The target is a bacterial dinitrogenase iron-molybdenum cofactor biosynthesis domain-containing protein.

Target sequence: MKIAVPFWNGHVATVFEAADEMVVIENLPEGDRVQRMEFLKGSSPLDRAVHLKDLGIDVLICGALSRSAAHRVEAAGIRLIPFVRGPVEEVIDAFREDRLDGERYFLPGCRAMAQNQGKLCRRRRNPLEGSDS

Starting minibinder: PSEIERLMAQLIGERGEELTIQYRNSQVQKRKIEEHGEGLEPEDKKFLLRRLEANLEWLESEIREEAASQ

Modelled complex:
């Protein structure tokens, strides 16, 4: 499984469409991992999604992105985890441990939107589905 | 230098460092979208700029609070 994280200065890049670089992480069968830096090519959301697909990316963890970019990435068969912030290493660790879910990992006010993966209407339509309290 | 730039320069500790990086990240990305966003549909570009502006606004509030607490 290959994970891509667009980044800037060690943090998840705030906007996917403007990022120049990404960290690519490949988990090996024995729990080892390989991590490398790649340039994120393409001037359009479609071109970027094609580039990610060509690299064999299975999961994209990124900051903000447009609805068009989200659709292109998902249409390429890539799992999208959007609107994330923070140090790349902390974010990757949280994802691998299935704990990338706290408010601190998301851009301010974006956690619910991110967890619905571009289903913004669901957030507006499901105000009572949160906690029982 | 703006007031926010001066306040960021005064921040210390892990929280201050994080706020500074997040602010610069948003600032750089906003500039790139403004200058090199020709591959984006106009409505997508507008959405991204509004998101960046909202994030910067929130960060400015956090920076002011952090600077005041020092």
């Amino acid at each position: 499984m290959k994970i891509a994280v667009p980044f800037w200065n060690g943090h998840v890049a705030t906007v996917f469409e403007a990022a120049d670089e990404m960290v690519v992480i490949e988990n090996l069968p024995e729990g080892d991992r390989v991590q490398r830096m790649e340039f994120l090519k393409g001037s359009s959301p479609l071109d970027r999604a094609v580039h990610l697909k060509d690299l064999g990316i299975d999961v994209l963890i990124c900051g903000a992105l447009s609805r068009s970019a989200a659709h292109r990435v998902e249409a390429a068969g890539i799992r999208l985890i959007p609107f994330v912030r923070g140090p790349v290493e902390e974010v990757i660790d949280a994802f691998r441990e299935d704990r990338l879910d706290g408010e601190r990992y998301f851009l301010p006010g974006c956690r619910a939107m991110a967890q619905n993966q571009g289903k913004l209407c669901r957030r507006r339509r499901n105000p009572l589905e949160g906690s029982d309290s | 230098p703006s007031e926010i730039e001066r306040l960021m320069a005064q921040l210390i500790g892990e929280r201050g460092e994080e706020l500074t990086i997040q602010y610069r990240n948003s600032q750089v990305q906003k500039r790139k979208i403004e200058e090199h966003g020709e591959g984006l549909e106009p409505e997508d570009k507008k959405f991204l700029l509004r998101r960046l502006e909202a994030n910067l606004e929130w960060l400015e509030s956090e920076i002011r609070e952090e600077a005041a607490s020092q």

All structures and outcomes here come from computed predictions, and no affinity has been measured.

## Mutant 1

Substituting Gln22 to Arg and Ile33 to Lys, both in the binder's helix 2, sharply reduces predicted binding. In the starting design, our first parent, Gln22 grazes the target's His11 and Arg85, and Ile33 rests on its Ala18. The mutant has no reliable pose, so we can only infer a cause: Arg22 may repel the target's Arg85, and Lys33 puts charge at a hydrophobic contact.

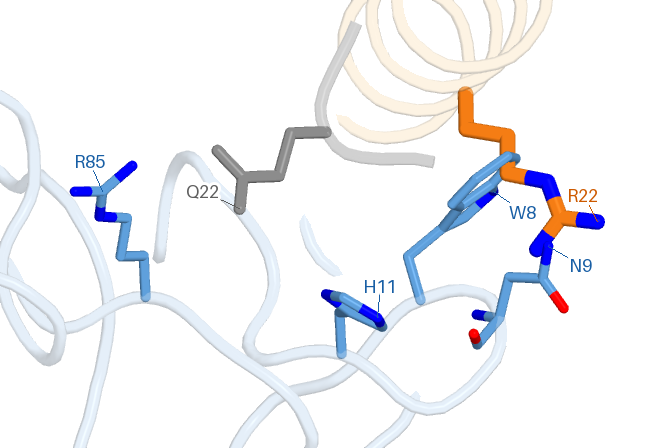
Gln22 to Arg, overlaid on the parent's pose near His11 and Arg85, with the old side chain gray, the new one orange and target residues blue. Dashes in these pictures mark polar contacts in a single prediction; the text counts only contacts that most of the models share.

## Mutant 2

With Leu48 to Ile and Asn55 to Gln in helix 3, predicted binding is essentially unchanged. Ile48 keeps the target's Val15 and Glu17, trading Leu65 for Ser66. Gln55 settles against the target's Thr14 and Leu107, which Asn55 only brushed. Both substitutions preserve side-chain character, which probably explains the tolerance. The parent stays.

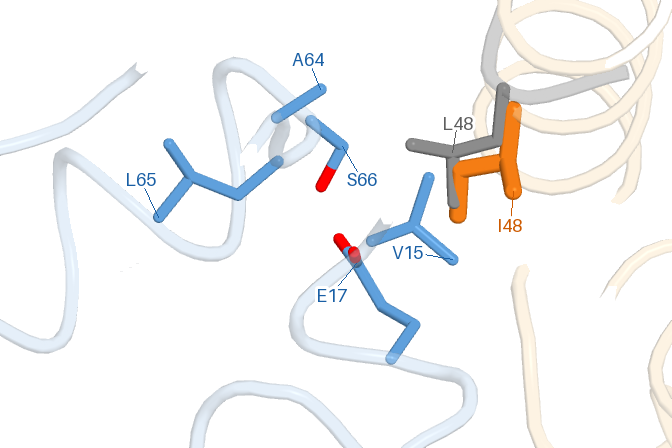
Leu48 to Ile beside the target's Val15, Glu17, Leu65 and Ser66.

## Mutant 3

Gln29 to Asn and Asp44 to Phe make predicted affinity fall steeply. The shorter Asn29, in helix 2, hydrogen-bonds to the target's Thr14 but loses Ala13 and Ala18. In helix 3, Phe44 cannot make Asp44's hydrogen bond to the target's Ser68 and lies against its Phe83 and Met113 instead. The whole binder shifts, suggesting that the original fit is disrupted, and the pair is dropped.

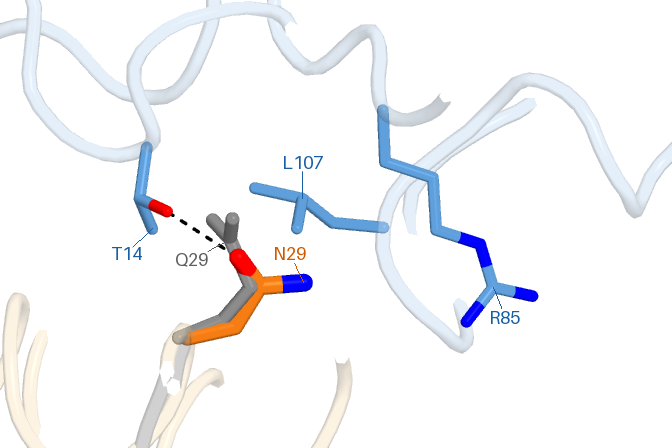
Gln29 to Asn, with the parent overlaid on the new pose, near the target's Thr14, Arg85 and Leu107.

## Mutant 4

Arg51 to Phe and Asn55 to Tyr improve predicted binding. Both original helix 3 side chains are polar and hardly reach the target. Now Phe51 fits against the target's Ala64, Phe83, Leu107 and Cys110, while Tyr55 covers its Thr14, Leu107 and Pro108. Aromatic rings plausibly suit this largely nonpolar patch by burying it from water, though we cannot divide the credit. This mutant becomes the parent.

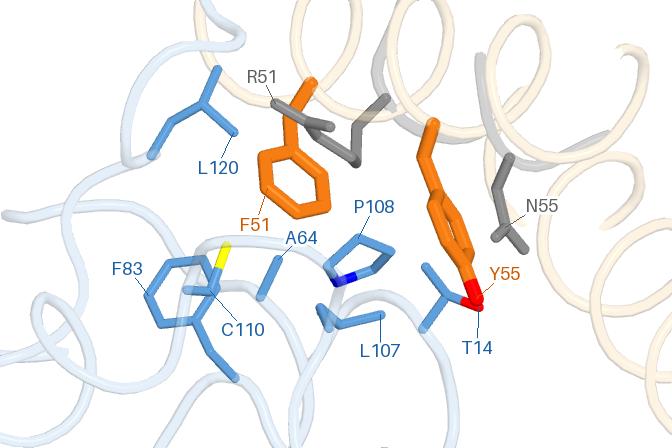
Arg51 to Phe and Asn55 to Tyr among the target's Thr14, Ala64, Phe83, Leu107, Pro108 and Cys110.

## Mutant 5

Predicted affinity falls with Asp44 to Tyr and Leu48 to Tyr. Tyr44 retains the hydrogen bond to the target's Ser68 and adds contact with its Pro45. Tyr48 keeps leucine's partners and hydrogen-bonds to the target's Glu17. These contacts do not explain the loss, though the rings may be too bulky. Neither is kept.

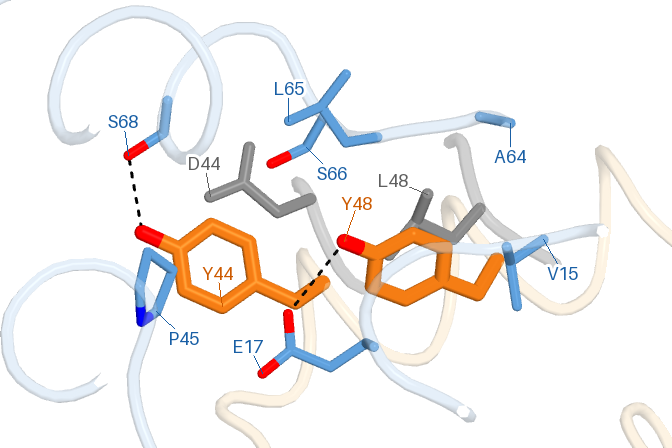
Asp44 to Tyr and Leu48 to Tyr near the target's Val15, Glu17, Pro45, Ser66 and Ser68.

## Mutant 6

Lys32 to Glu and Glu53 to Met leave predicted binding about the same. Reversing the charge at position 32 in helix 2 removes a salt bridge to the target's Asp20 and loosens contact with its Ala18. Position 53 makes no lasting target contact either way. The bridge seems dispensable, unless a new hydrogen bond from the binder's Gln22 to the target's His11 compensates. The parent is retained.

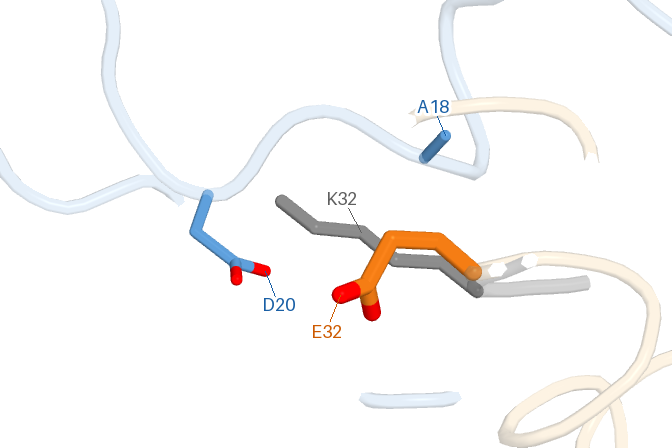
Lys32 to Glu near the target's Ala18 and Asp20.

## Mutant 7

After Asn25 to Thr and Leu48 to His, predicted binding is greatly reduced. Thr25, in helix 2, still touches the target's Trp8 but lacks asparagine's hydrogen bond to the backbone of its Val12. His48 hydrogen-bonds to the target's Glu17, yet places a polar ring against its Val15 and Leu65. Either could be costly, and both are discarded.

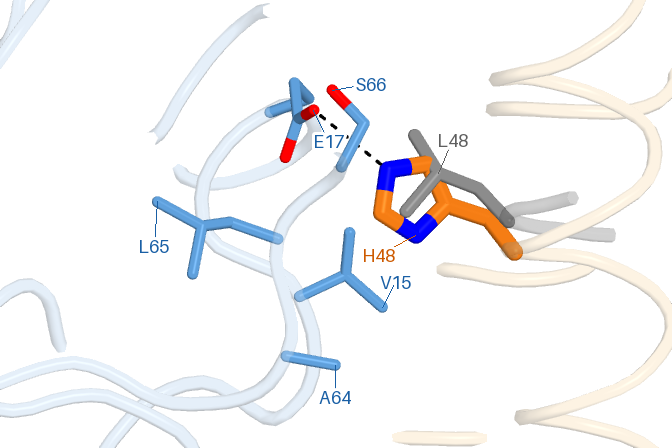
Leu48 to His beside the target's Val15, Glu17, Leu65 and Ser66.

## Mutant 8

Leu48 to Phe and Phe51 to Gln bring a large fall in predicted affinity. Gln51 hydrogen-bonds to the backbone of the target's Pro108 but gives up its Ala64 and Phe83. Phe48 spreads onto the target's Ala64 and Ser66, and the binder moves. Lost hydrophobic burial at 51 and crowding at 48 are both plausible causes. The parent stands.

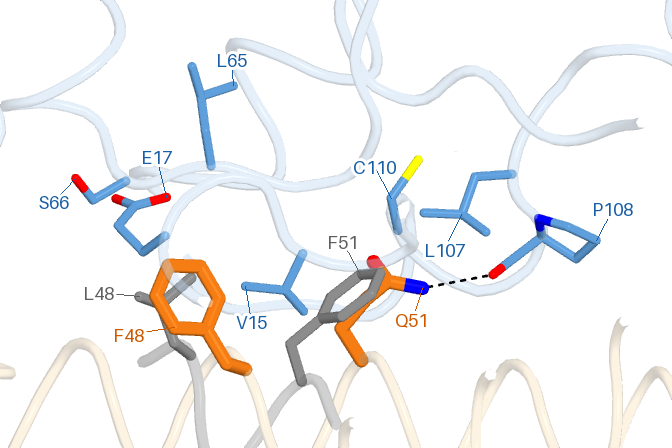
Leu48 to Phe and Phe51 to Gln near the target's Val15, Leu65, Leu107, Pro108 and Cys110.

## Mutant 9

Predicted binding is reduced by Lys32 to Asp and Leu40 to Pro. Asp32 loses the salt bridge to the target's Asp20. Pro40, in the loop between helices 2 and 3, keeps the target's Glu17 but no longer reaches its Pro45. Since mutant 6 tolerated an acid at 32, suspicion leans toward the shorter, more rigid proline. Neither substitution is kept.

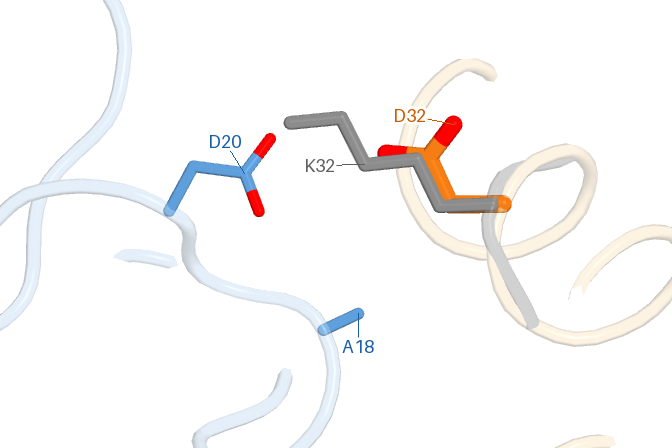
Lys32 to Asp near the target's Ala18 and Asp20.

## Mutant 10

Lys32 to Ala together with Leu52 to Asn lowers predicted affinity. Ala32 has no charge to pair with the target's Asp20. In helix 3, Leu52 lay against the target's Thr14 and Val15, which the polar Asn52 only skims. Mutant 6 also lacked the salt bridge, so lost hydrophobic packing at 52 is the likelier cause. The pair is set aside.

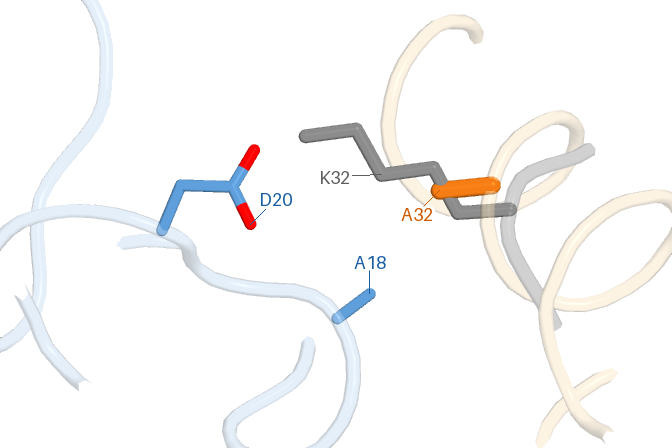
Lys32 to Ala near the target's Ala18 and Asp20.

## Mutant 11

Ile21 to Leu and Ile33 to Val, both in helix 2, leave predicted binding effectively unchanged. Leu21 meets the target's His11 as isoleucine did. The smaller Val33 loses the target's Val15 and just brushes its Ala18. Modest aliphatic changes appear acceptable here, but the parent stays.

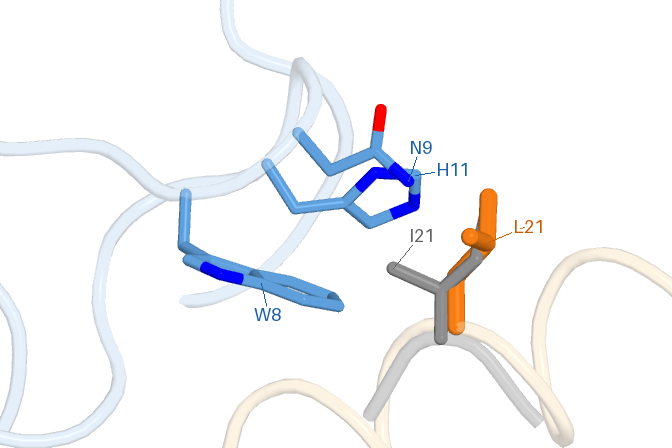
Ile21 to Leu near the target's Trp8, Asn9 and His11.

## Mutant 12

With Gln29 to Ala and Leu48 to Ala, predicted affinity falls. Gln29 hydrogen-bonded to the backbone of the target's Thr14 and Val15, and Leu48 lay against its Val15, Glu17 and Leu65. The alanines scarcely reach the target. The pose moves, and the binder's Asp44 loses the target's Ser68 and approaches its like-charged Glu17. Trimming both side chains probably removes too much support, and neither substitution is kept.

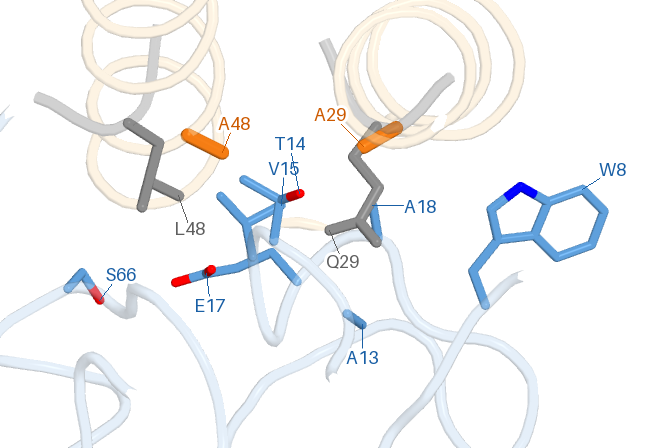
Gln29 to Ala and Leu48 to Ala near the target's Thr14, Val15, Glu17 and Ala18.

## Mutant 13

Arg24 to Leu and Ile33 to Trp reduce predicted binding severely. Leu24, in helix 2, still touches the target's Trp8. Trp33 adds the target's Glu17 to Val15 and Ala18, while the binder's Lys32 slips off Ala18. The contacts explain little, though tryptophan may be oversized, or arginine may suit the aromatic Trp8 better than leucine does. The parent remains.

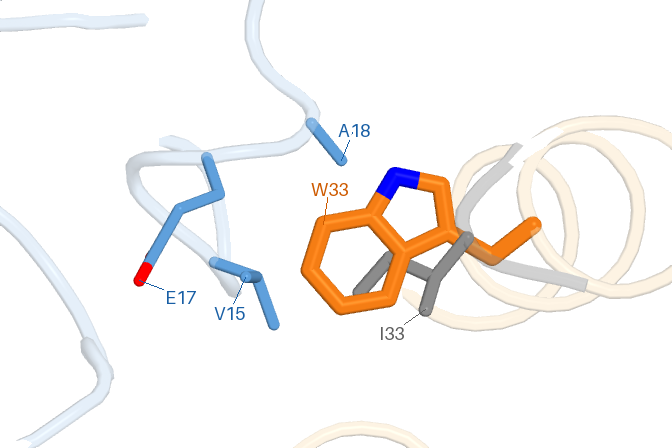
Ile33 to Trp beside the target's Val15, Glu17 and Ala18.

## Mutant 14

Predicted affinity falls markedly with Ile21 to His and Leu52 to Gln. His21 keeps the target's His11, reaches its Trp8 and hydrogen-bonds to its Asn9. Gln52 keeps the target's Val15 but loses Thr14, as does the binder's Ser26, which had hydrogen-bonded to it. As in mutant 10, a polar residue at 52 accompanies a loss, though His21 may contribute. Both are dropped.

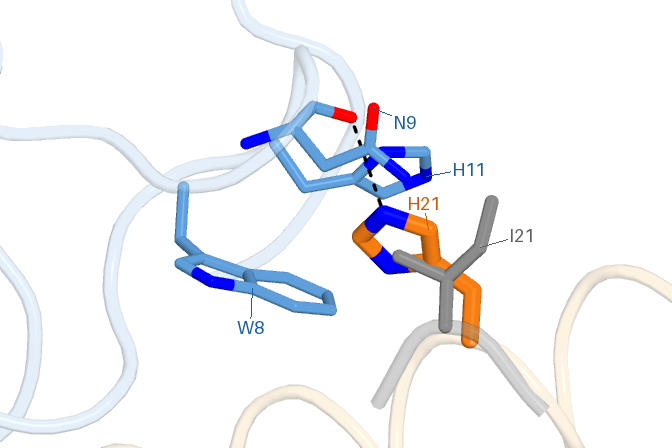
Ile21 to His near the target's Trp8, Asn9 and His11.

## Mutant 15

Ile21 to Tyr and Gly39 to Leu reduce predicted binding. Tyr21 touches the target's Asn9 as well as His11, and Leu39 reaches its Ser43. These added contacts do not account for the decline. Position 21 may disfavor rings, or the binder's loop may need glycine's backbone freedom. The parent is kept.

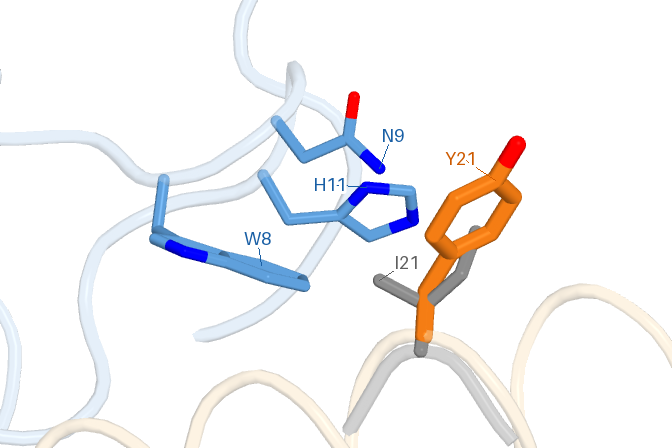
Ile21 to Tyr near the target's Trp8, Asn9 and His11.

## Mutant 16

With Pro1 to Met and Gln29 to Ser, predicted affinity rises. Position 1 has no persistent target contact before or after. Ser29 keeps only the target's Val15, giving up glutamine's hydrogen bonds, while the binder's Phe47 and Phe51 gain the target's Met113. The local contacts do not explain the gain, though a small residue may let the helices settle differently. It also hints that Ala48 was the liability in mutant 12. Both substitutions pass into the new parent.

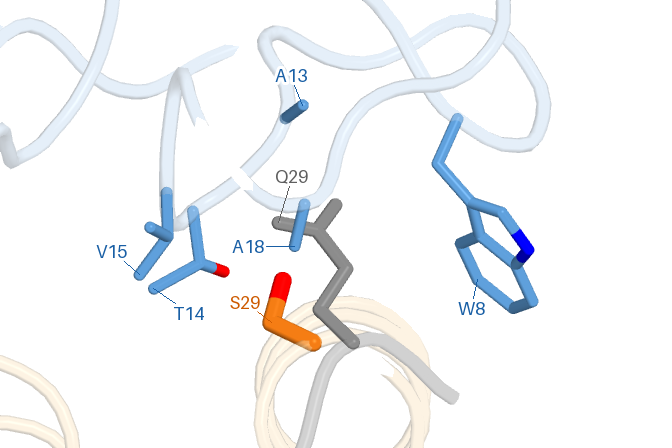
Gln29 to Ser near the target's Ala13, Thr14, Val15 and Ala18.

## Mutant 17

Val28 to Ala and Ala54 to Gly leave predicted binding about where it was. Ala28, in helix 2, still reaches the target's Trp8, and Gly54, in helix 3, loses only a glancing contact with its Ala112. The binder's Ser29 gains a hydrogen bond to the backbone of the target's Val15. Little useful packing seems to be lost, but neither substitution is carried forward.

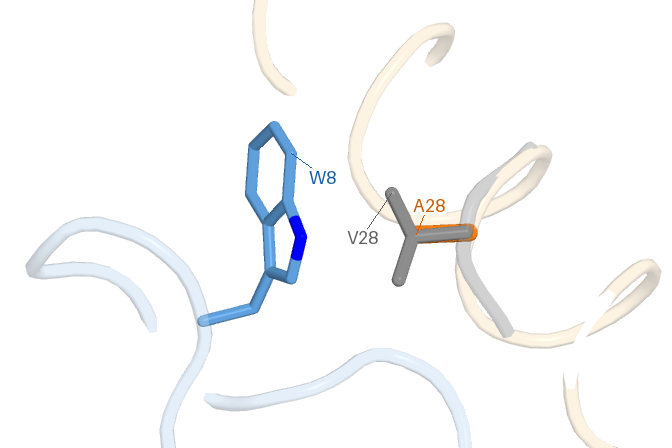
Val28 to Ala beside the target's Trp8.

## Mutant 18

Predicted binding is improved by Gln22 to Asp and Ala54 to Gly. Where Gln22 only grazed the target's Arg85, Asp22 forms a salt bridge with it, and the binder's Glu18 now does too. Gly54 again has no lasting target contact and appeared in the neutral mutant 17, so charge pairing is the likelier cause. That reading also fits the loss with Arg22 in mutant 1. Both substitutions are kept.

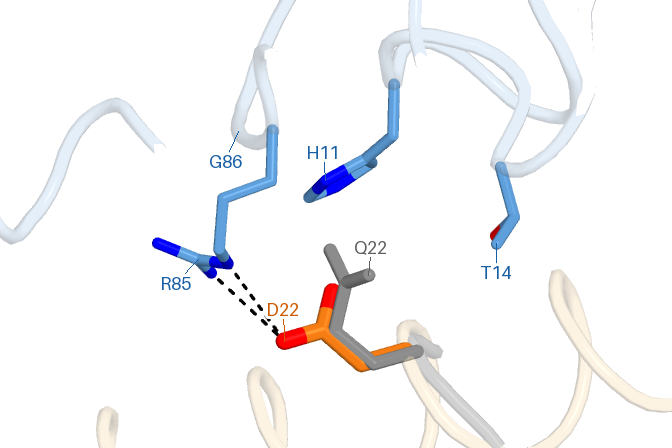
Gln22 to Asp near the target's His11, Thr14, Arg85 and Gly86.

## The final design

Mutant 18 is the best overall, with a confidently modelled interface and greatly improved predicted binding over the start. It carries Pro1 to Met, Gln22 to Asp, Gln29 to Ser, Arg51 to Phe, Ala54 to Gly and Asn55 to Tyr.

Final sequence: MSEIERLMAQLIGERGEELTIDYRNSQVSKRKIEEHGEGLEPEDKKFLLRFLEGYLEWLESEIREEAASQ

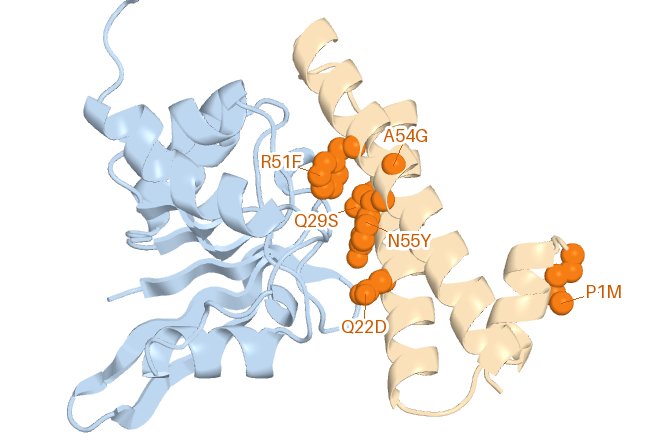
The final complex, with the target pale blue, the binder pale orange and the side chains that differ from the start as orange spheres.

## What the target wants

Substitutions were tested in pairs, so preferences at single positions remain inferences.

On the binder's helix 3, the predictions favor aromatics at 51 and 55, covering the target's patch around Phe83, Leu107 and Pro108. They favor medium aliphatic residues at 48 and 52, against the target's Val15, and keeping Asp44 beside its Ser68. In the preceding loop, the favored designs retain Gly39 and Leu40.

On helix 2, they favor acids at 18 and 22 facing the target's Arg85, Asn25 hydrogen-bonding to its backbone at Val12 and Thr14, and Arg24 against its Trp8. Serine suits position 29, and modest aliphatic residues suit 21, 28 and 33. The salt bridge from Lys32 appears optional.

The predictions argue against positive charge at 22, rings at 21, 44 or 48, alanine at 48, lysine or tryptophan at 33, and polar residues at 51 or 52. Several mutants gain hydrogen bonds yet lose predicted affinity, so a side chain's size and chemistry appear to matter more than simply adding contacts.